Researcher: The target is a RiboL-PSP-HEPN domain-containing protein, with this sequence: MNNISTLANKIRDYVFLNYKQVYKNKCKNSPDEWNRYCVSIDTLGDTVEALIHFESKGLGNNDEEKYIKLYGVLQAVFLQQDSIISLYEIFVDKFENISLNIDDWKEIRELRNLTVGHPIEMKRAGATKRCFINRQSITSQCFQLMIWNKSKNKDEFEDIDFEKLYSNYKKEATAILEQIYSTLTT

The starting design is a 69-residue minibinder: MSRKMKDLLRQLPRLIPFLEDGDEEIKKKIQKIIDEMEELLKDSKDDDDMSEDDAKFVRKVIKKVREDL

The predicted pose of the binder on its target:
């Protein structure tokens, strides 16, 4: 998380020292867009602090603590993604036009949608899914999902290598923030 | 960097774009924030919570905002 933290601080510092130019040229003299920037950079900073705490302390020592902390981590990543999407759209372009590889970014975001957002009912490609985390499977590095697929009338099991997915998310998020900072400073 | 300084660095950008509107209430709020930031910088010389890079950044912010007041 340190690379994301460094880039967040670099963006904040540049915008602070050049606020008249940024407000005029990137925020179009719009108080609403400037407020959107302020909320986005603050949310990015808060989620960095939360995820540094997770990286230092892990998920705890019992199944209940691991369960609630896993939700907290997935939600913190989701909020961080929203903040980075917002900054990208203010400084660079519509996020749908991004050319960088974001496959693991999308995968971790979908994982949050299946587990935290819509676990009881999720519709994907016309299929309804229900998702349960196997509480006894949760470690600091991985966990198992049980996924009901209504179209198949069948439970499916998916092993999540969260350490790898999270590590790859951080690399992709870093690359996006590098593009934001490069565009901001040129 | 202390929590108090972080809070001041979050409040300040929300007011700065409105300096040119001539609103005296906003100018007073900004001056109060800047004065609090300077006081925290003086205290941090006796405290290990503030890195030299953070202190340099905060001094640049104070200088920039004061030039615009």
């Amino acid at each position: 998380m340190n690379n994301i933290s460094t880039l967040a601080n670099k963006i904040r510092d540049y915008v602070f020292l050049n606020y008249k130019q940024v407000y005029k040229n990137k925020c179009k003299n719009s108080p609403d867009e400037w407020n959107r920037y302020c909320v986005s950079i603050d949310t990015l900073g808060d989620t960095v602090e939360a995820l540094i705490h997770f990286e230092s302390k892990g998920l705890g020592n019992n199944d209940e603590e691991k369960y609630i902390k896993l939700y907290g981590v997935l939600q913190a990543v989701f909020l961080q993604q929203d903040s980075i999407i917002s900054l990208y759209e203010i400084f660079v372009d519509k996020f749908e036009n991004i050319s960088l590889n974001i496959d693991d970014w999308k995968e971790i975001r979908e994982l949050r949608n299946l587990t935290v957002g819509h676990p009881i009912e999720m519709k994907r490609a016309g299929a309804t899914k229900r998702c349960f985390i196997n509480r006894q499977s949760i470690t600091s590095q991985c966990f198992q999902l049980m996924i009901w697929n209504k179209s198949k009338n069948k439970d499916e099991f998916e092993d999540i290598d969260f350490e790898k997915l999270y590590s790859n998310y951080k690399k992709e998020a870093t690359a996006i923030l590098e593009q934001i900072y490069s565009t901001l400073t040129t | 960097m202390s929590r108090k300084m972080k809070d001041l660095l979050r409040q300040l950008p929300r007011l700065i774009p409105f300096l040119e509107d001539g609103d005296e209430e906003i100018k007073k709020k900004i001056q109060k924030i800047i004065d609090e930031m300077e006081e925290l910088l003086k205290d941090s010389k006796d405290d290990d919570d503030m890195s030299e890079d953070d202190a340099k950044f905060v001094r640049k912010v104070i200088k920039k905002v004061r030039e615009d007041l």

Where do they meet?

Modeller: All structures and binding outcomes here are computed, not measured. The binder lays helices 1 and 3 across a helical face of the target. Binder L9, L12, P13, I16, F57 and V61 gather around target F16, while binder P17 rests against target Y23 and W34. On one flank, binder K6, R10 and R14 form salt bridges with target E49, D46 and D42, respectively. On the other, binder E20 and D68 pair with target K20.

Researcher: What happens with R10→V in helix 1 and F57→N in helix 3?

Modeller: Predicted affinity is about the same, so the starting design remains the running best. Valine still lies against target D42 but cannot keep arginine's salt bridge to D46. Asparagine only grazes target D13, where phenylalanine covered R12, D13 and F16. Binder K6 also loses its salt bridge. New packing of binder F18, E20 and K64 against target Y23, K20 and F16 may offset these losses.

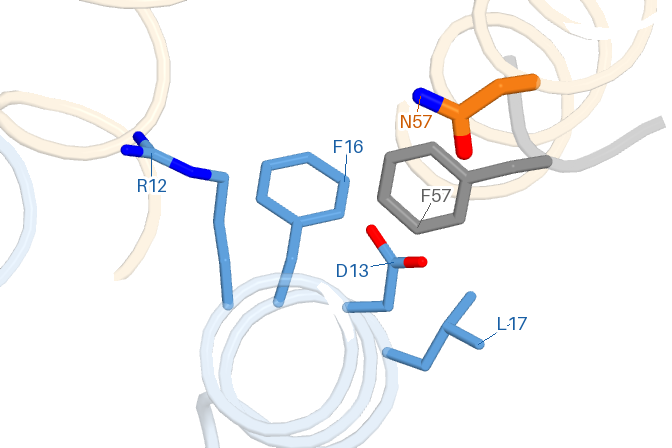
F57→N beside target R12, D13, F16 and L17, with the old side chain gray, the new one orange and target residues blue. The close-ups each come from a single predicted structure, whose polar contacts are dashed; the text goes by what most predictions agree on, which may be fewer bonds.

Researcher: And R59→K, in helix 3?

Modeller: Predicted affinity holds level, and the edit is not kept. Both side chains are positive, and neither makes lasting contact with the target.

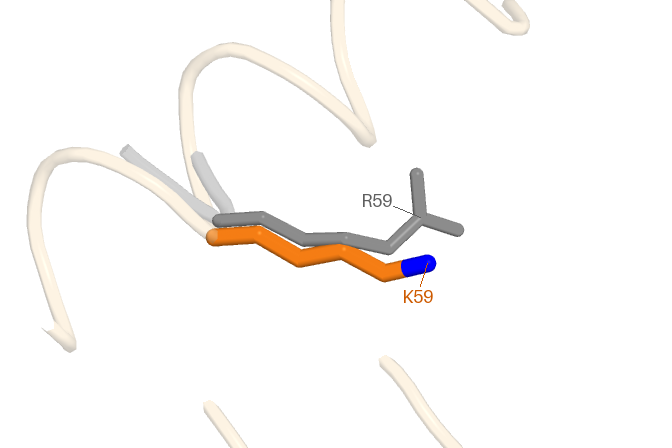
R59→K, with no target residue near enough to draw.

Researcher: What about Q11→R in helix 1 together with D35→A in helix 2?

Modeller: Predicted affinity rises, and this mutant becomes the running best. Neither position steadily touches the target before or after, and binder E20 loses its salt bridge to target K20, so the contacts don't explain the gain. Alanine suits a helix better than aspartate, and both edits make the binder more positive, which might suit the target's acidic patch. Neither edit can be credited alone.

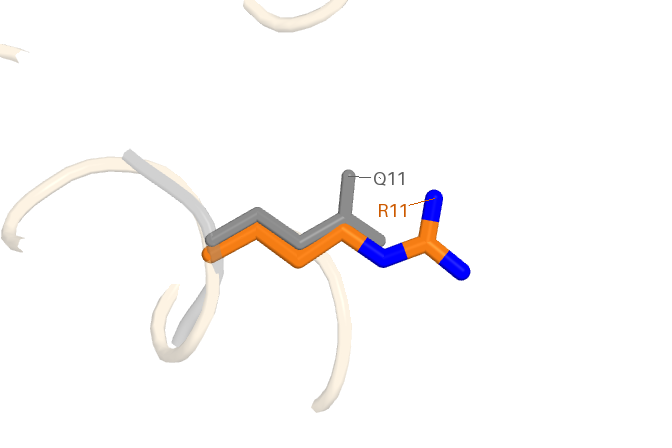
Q11→R, with no target residue within drawing range.

Researcher: How does L12→Y in helix 1 fare?

Modeller: Predicted affinity falls sharply, so leucine stays. It sits against target F16, whereas the tyrosine mutant has no reliably predicted binding arrangement, leaving no new contacts to read. Plausibly the larger ring and its polar hydroxyl cannot fit into the hydrophobic cluster.

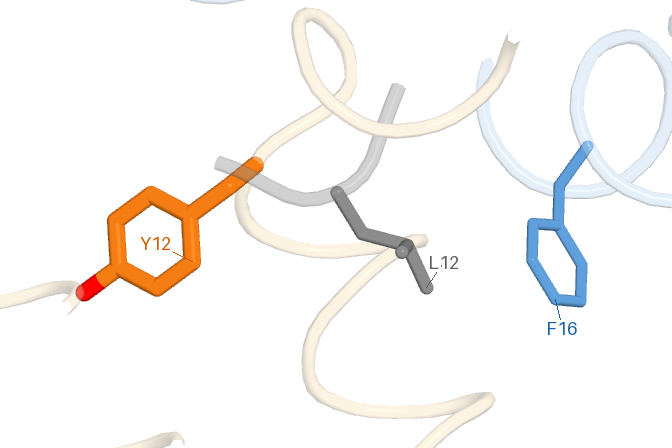
L12→Y beside target F16.

Researcher: What does F18→L do, further along that helix?

Modeller: It leaves predicted affinity essentially unchanged and is not carried forward. Phenylalanine leans on target P31, while leucine finds no steady partner. That contact appears to contribute little by itself.

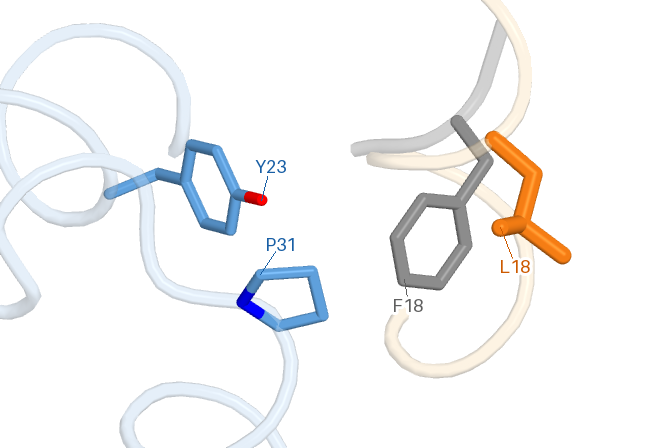
F18→L with target Y23 and P31.

Researcher: And reversing a charge in helix 1, with K6→D?

Modeller: Predicted affinity stays much the same, and the running best keeps lysine. Its salt bridge with target E49 gives way to one between aspartate and target R12, although the aspartate also sits near the negative E49. With both charges nearby on the target, this position seems able to find a partner either way.

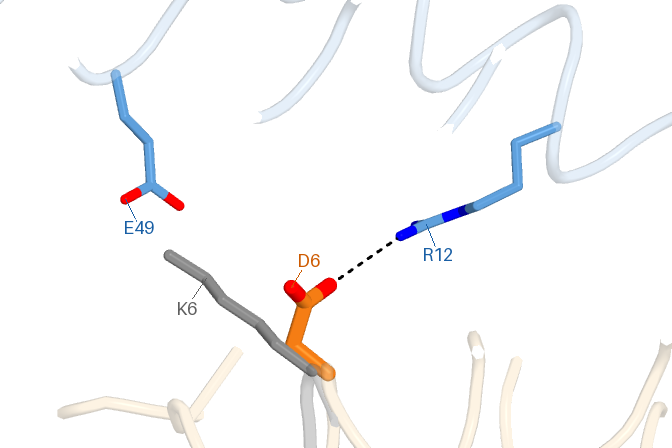
K6→D with target R12 and E49.

Researcher: What about R14→I, also in helix 1?

Modeller: Predicted affinity is lower, and the edit is dropped. Arginine lies along target C38 and forms a salt bridge with D42. Isoleucine only brushes target W34 and C38. The likely cost is losing a side chain that offers both a long stem for packing and a positive tip for the acid.

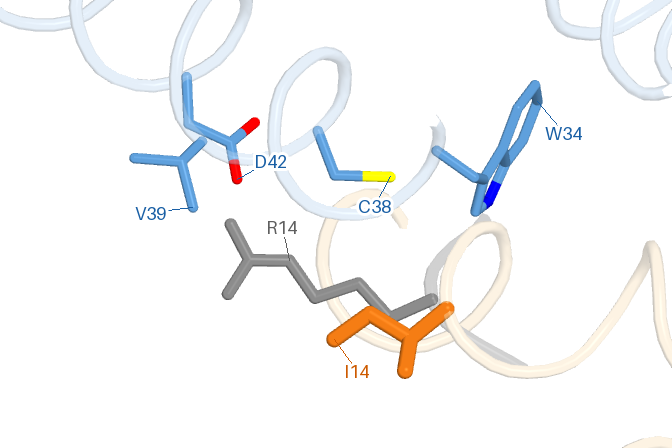
R14→I among target W34, C38, V39 and D42.

Researcher: Suppose R14→H comes with K60→V in helix 3?

Modeller: Predicted affinity falls, so neither is kept. Histidine maintains packing against target C38 but not the salt bridge to D42. Valine scarcely reaches target L17, which lysine rested against, and binder K6 loses its pairing with target E49. The missing bridge at position 14 echoes the isoleucine mutant, though these edits cannot be separated.

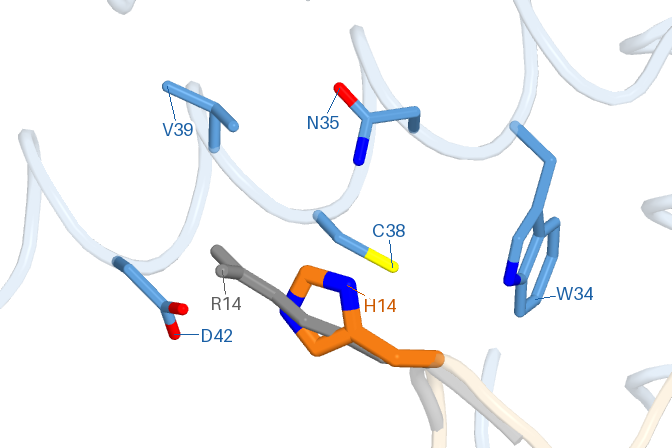
R14→H among target W34, N35, C38, V39 and D42.

Researcher: How about L9→I in helix 1?

Modeller: There is no clear shift in predicted affinity, and leucine remains. Either side chain packs against target F16, and binder I16 picks up contact with that ring too, as it had in the starting design. Position 9 seems to accept either hydrophobic shape.

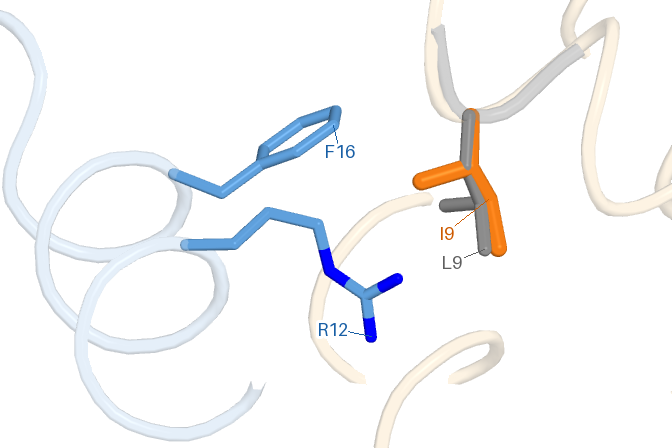
L9→I beside target R12 and F16.

Researcher: And L19→Y, near the end of helix 1?

Modeller: Predicted affinity is about level, so the running best stands. Leucine just grazes target Y19. The new tyrosine packs against target Y19 and K20 and hydrogen-bonds to K20, while binder I16 and F18 gain contact with target F16 and W34. The added contacts bring no evident benefit, perhaps because polar groups at an interface's edge already interact well with water.

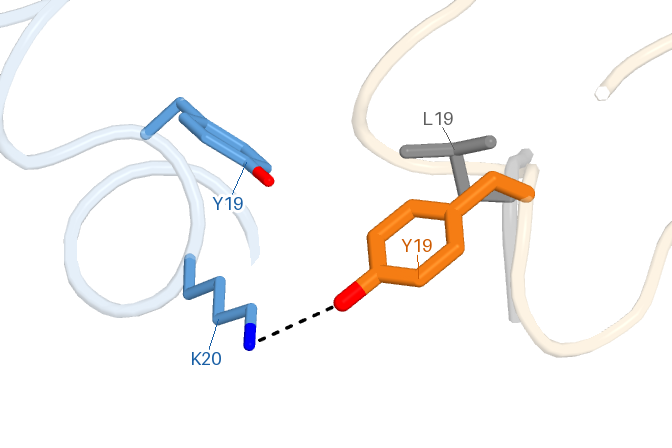
Binder L19→Y beside target Y19 and K20.

Researcher: What comes of I30→V in helix 2?

Modeller: Predicted affinity is higher, making this the running best, with R11 and A35 carried along. Neither isoleucine nor valine has steady contact with the target. Binder I16 gains packing against target F16, but that also happens in mutants that don't improve, so it is not a sufficient explanation. The smaller side chain might let the binder's helices settle differently.

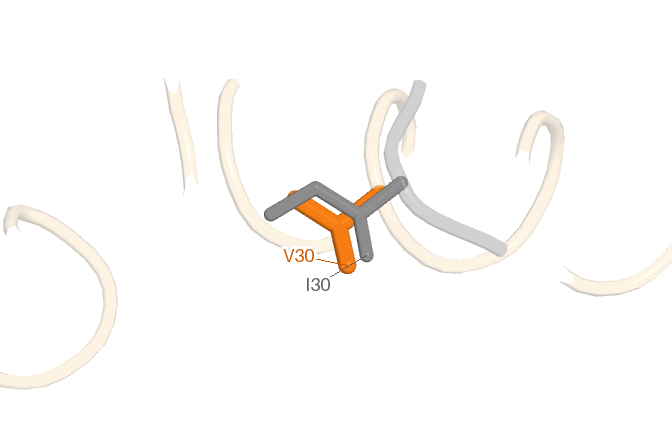
I30→V, with no target residue close enough to show.

Researcher: Back at position 12, what does L12→I do?

Modeller: Predicted affinity falls, and leucine is retained. Isoleucine still meets target F16, but packing is lost elsewhere: binder L9 against target F16, binder F18 against target Y23, and binder D68 against target K20. Isoleucine branches closer to the backbone, which may shift how the helix sits. Together with the tyrosine mutant, this suggests that position 12 depends on shape as well as hydrophobicity.

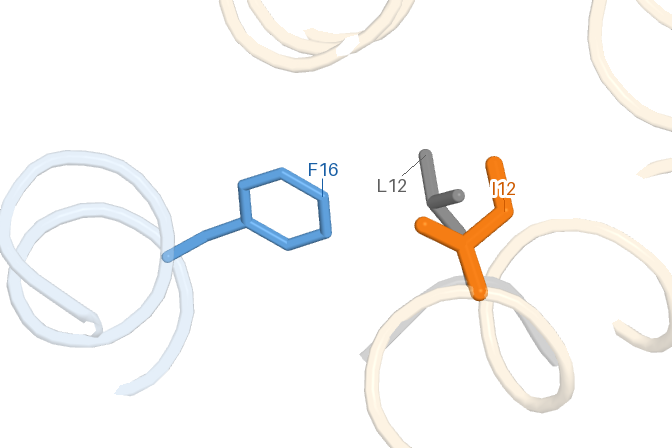
L12→I beside target F16.

Researcher: And P17→Y in helix 1?

Modeller: This mutant has lower predicted affinity, so proline stays. Tyrosine preserves proline's contacts with target Y23 and W34 and adds P31, but binder F18 loses its packing against target Y23 and P31. The large ring seems to displace its neighbor. Since F18→L is tolerated, losing proline's compact shape or backbone constraint may matter too.

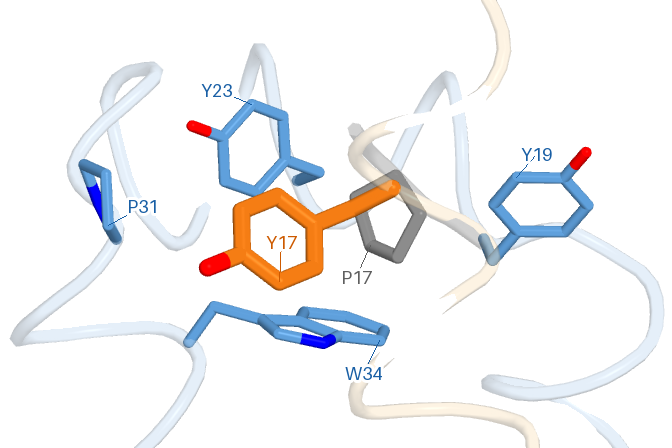
P17→Y among target Y19, Y23, P31 and W34.

Researcher: What about R14→L paired with F57→L?

Modeller: Predicted affinity is lower, and both edits are discarded. Leucine 14 touches target C38 but has no charge to pair with D42. Leucine 57 keeps target D13 and L17 but gives up phenylalanine's contact with F16. Either loss could contribute, although every mutant replacing R14 loses that salt bridge and fares worse, while the one carrying F57→N holds level.

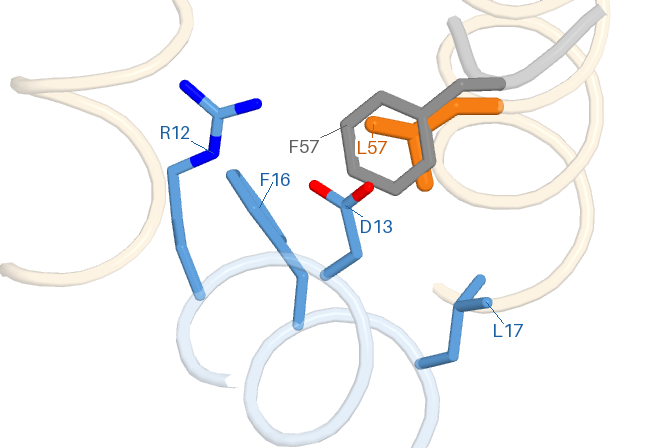
F57→L with target R12, D13, F16 and L17.

Researcher: How does P13→A in helix 1 turn out?

Modeller: Predicted affinity rises, and the edit joins the running best. Alanine keeps both the packing against target F16 and the backbone hydrogen bond to target W34. Binder R10 gains a hydrogen bond to the backbone of target D42, while binder K60 loses its packing against target L17. Unlike proline, alanine has a backbone NH for helical hydrogen bonding, so it may allow a more regular helix while remaining small enough to fit.

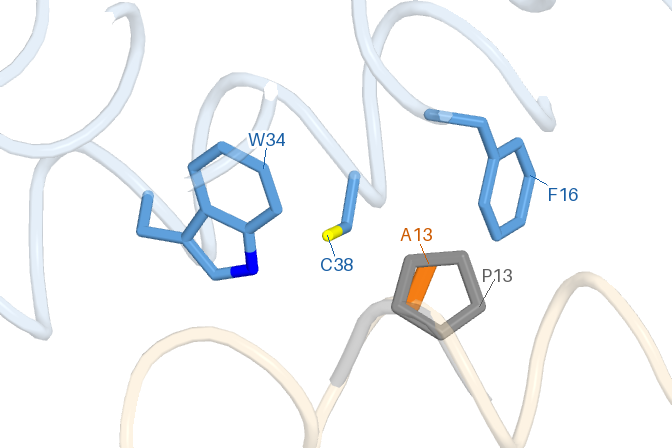
P13→A with target F16, W34 and C38.

Researcher: What happens with E20→Y in helix 1 and D68→A in helix 3?

Modeller: Predicted affinity falls, and neither edit is adopted. Tyrosine packs against target K20 and hydrogen-bonds to it, where glutamate hardly made contact, and binder K64 gains a hydrogen bond to the backbone of target L17. Alanine, however, merely skims target Y19, giving up aspartate's hydrogen bond there and its packing and salt bridge with target K20. Removing both acids near that lysine probably outweighs the gains, though neither edit is isolated.

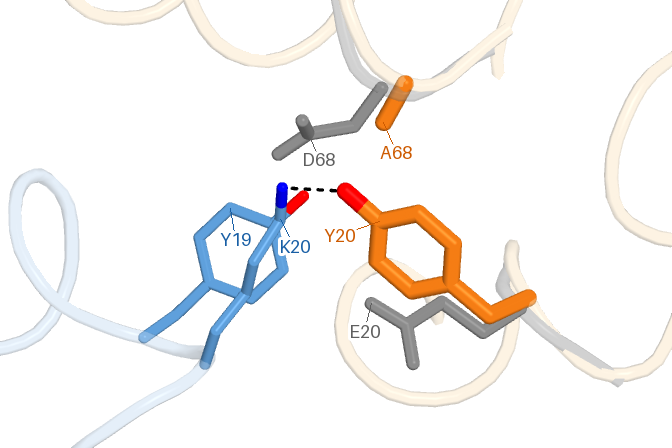
E20→Y and D68→A with target Y19 and K20.

Researcher: And E25→D in helix 2?

Modeller: Predicted affinity is effectively unchanged, so glutamate stays. The edit shortens the side chain and preserves its charge, and neither version steadily engages the target.

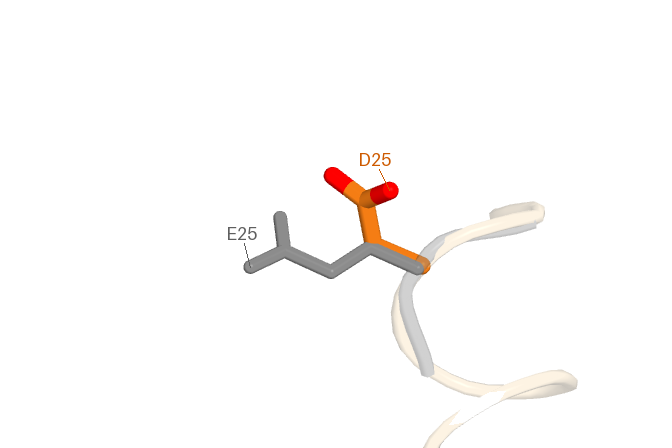
E25→D, with no target residue near enough to appear.

Researcher: Which design is best overall?

Modeller: The one carrying Q11→R, P13→A, I30→V and D35→A: MSRKMKDLLRRLARLIPFLEDGDEEIKKKVQKIIAEMEELLKDSKDDDDMSEDDAKFVRKVIKKVREDL

Its predicted affinity is far higher than the starting design's, and its interface is modelled with confidence. Of the edited residues, only A13 steadily touches the target.

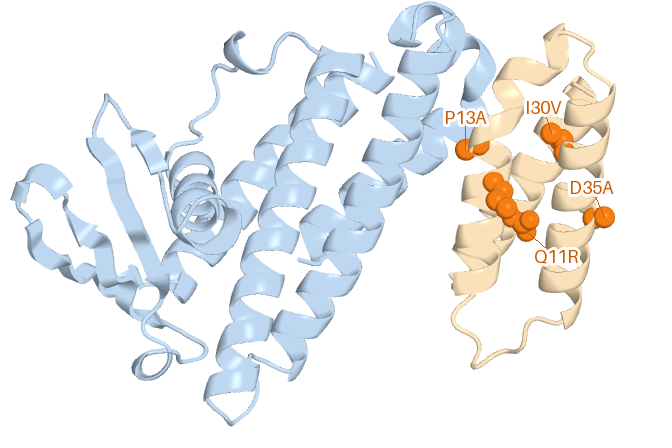
The whole final complex, with the target pale blue, the binder pale orange and side chains that differ from the start as orange spheres.

Researcher: So what does this target want from a binder?

Modeller: The predictions favor a close hydrophobic fit around target F16, supplied by binder L9, L12, A13, I16, F57 and V61. Position 12 prefers leucine and position 13 alanine over proline, while position 9 also accepts isoleucine. Compact binder P17 suits target Y23 and W34, with F18 a more forgiving neighbor.

Around that center, they favor complementary charges: binder R14 against target D42, and probably binder D68 against target K20 and Y19. Binder K6 and R10 also meet target acids but appear more replaceable. Positions away from the interface deserve attention too, as binder V30 and the pairing of R11 with A35 show.

The predictions argue against tyrosine or isoleucine at binder position 12, a bulky ring at 17, losing the positive charge at 14, and removing both acids near target K20. Extra contacts alone are no assurance of higher predicted affinity.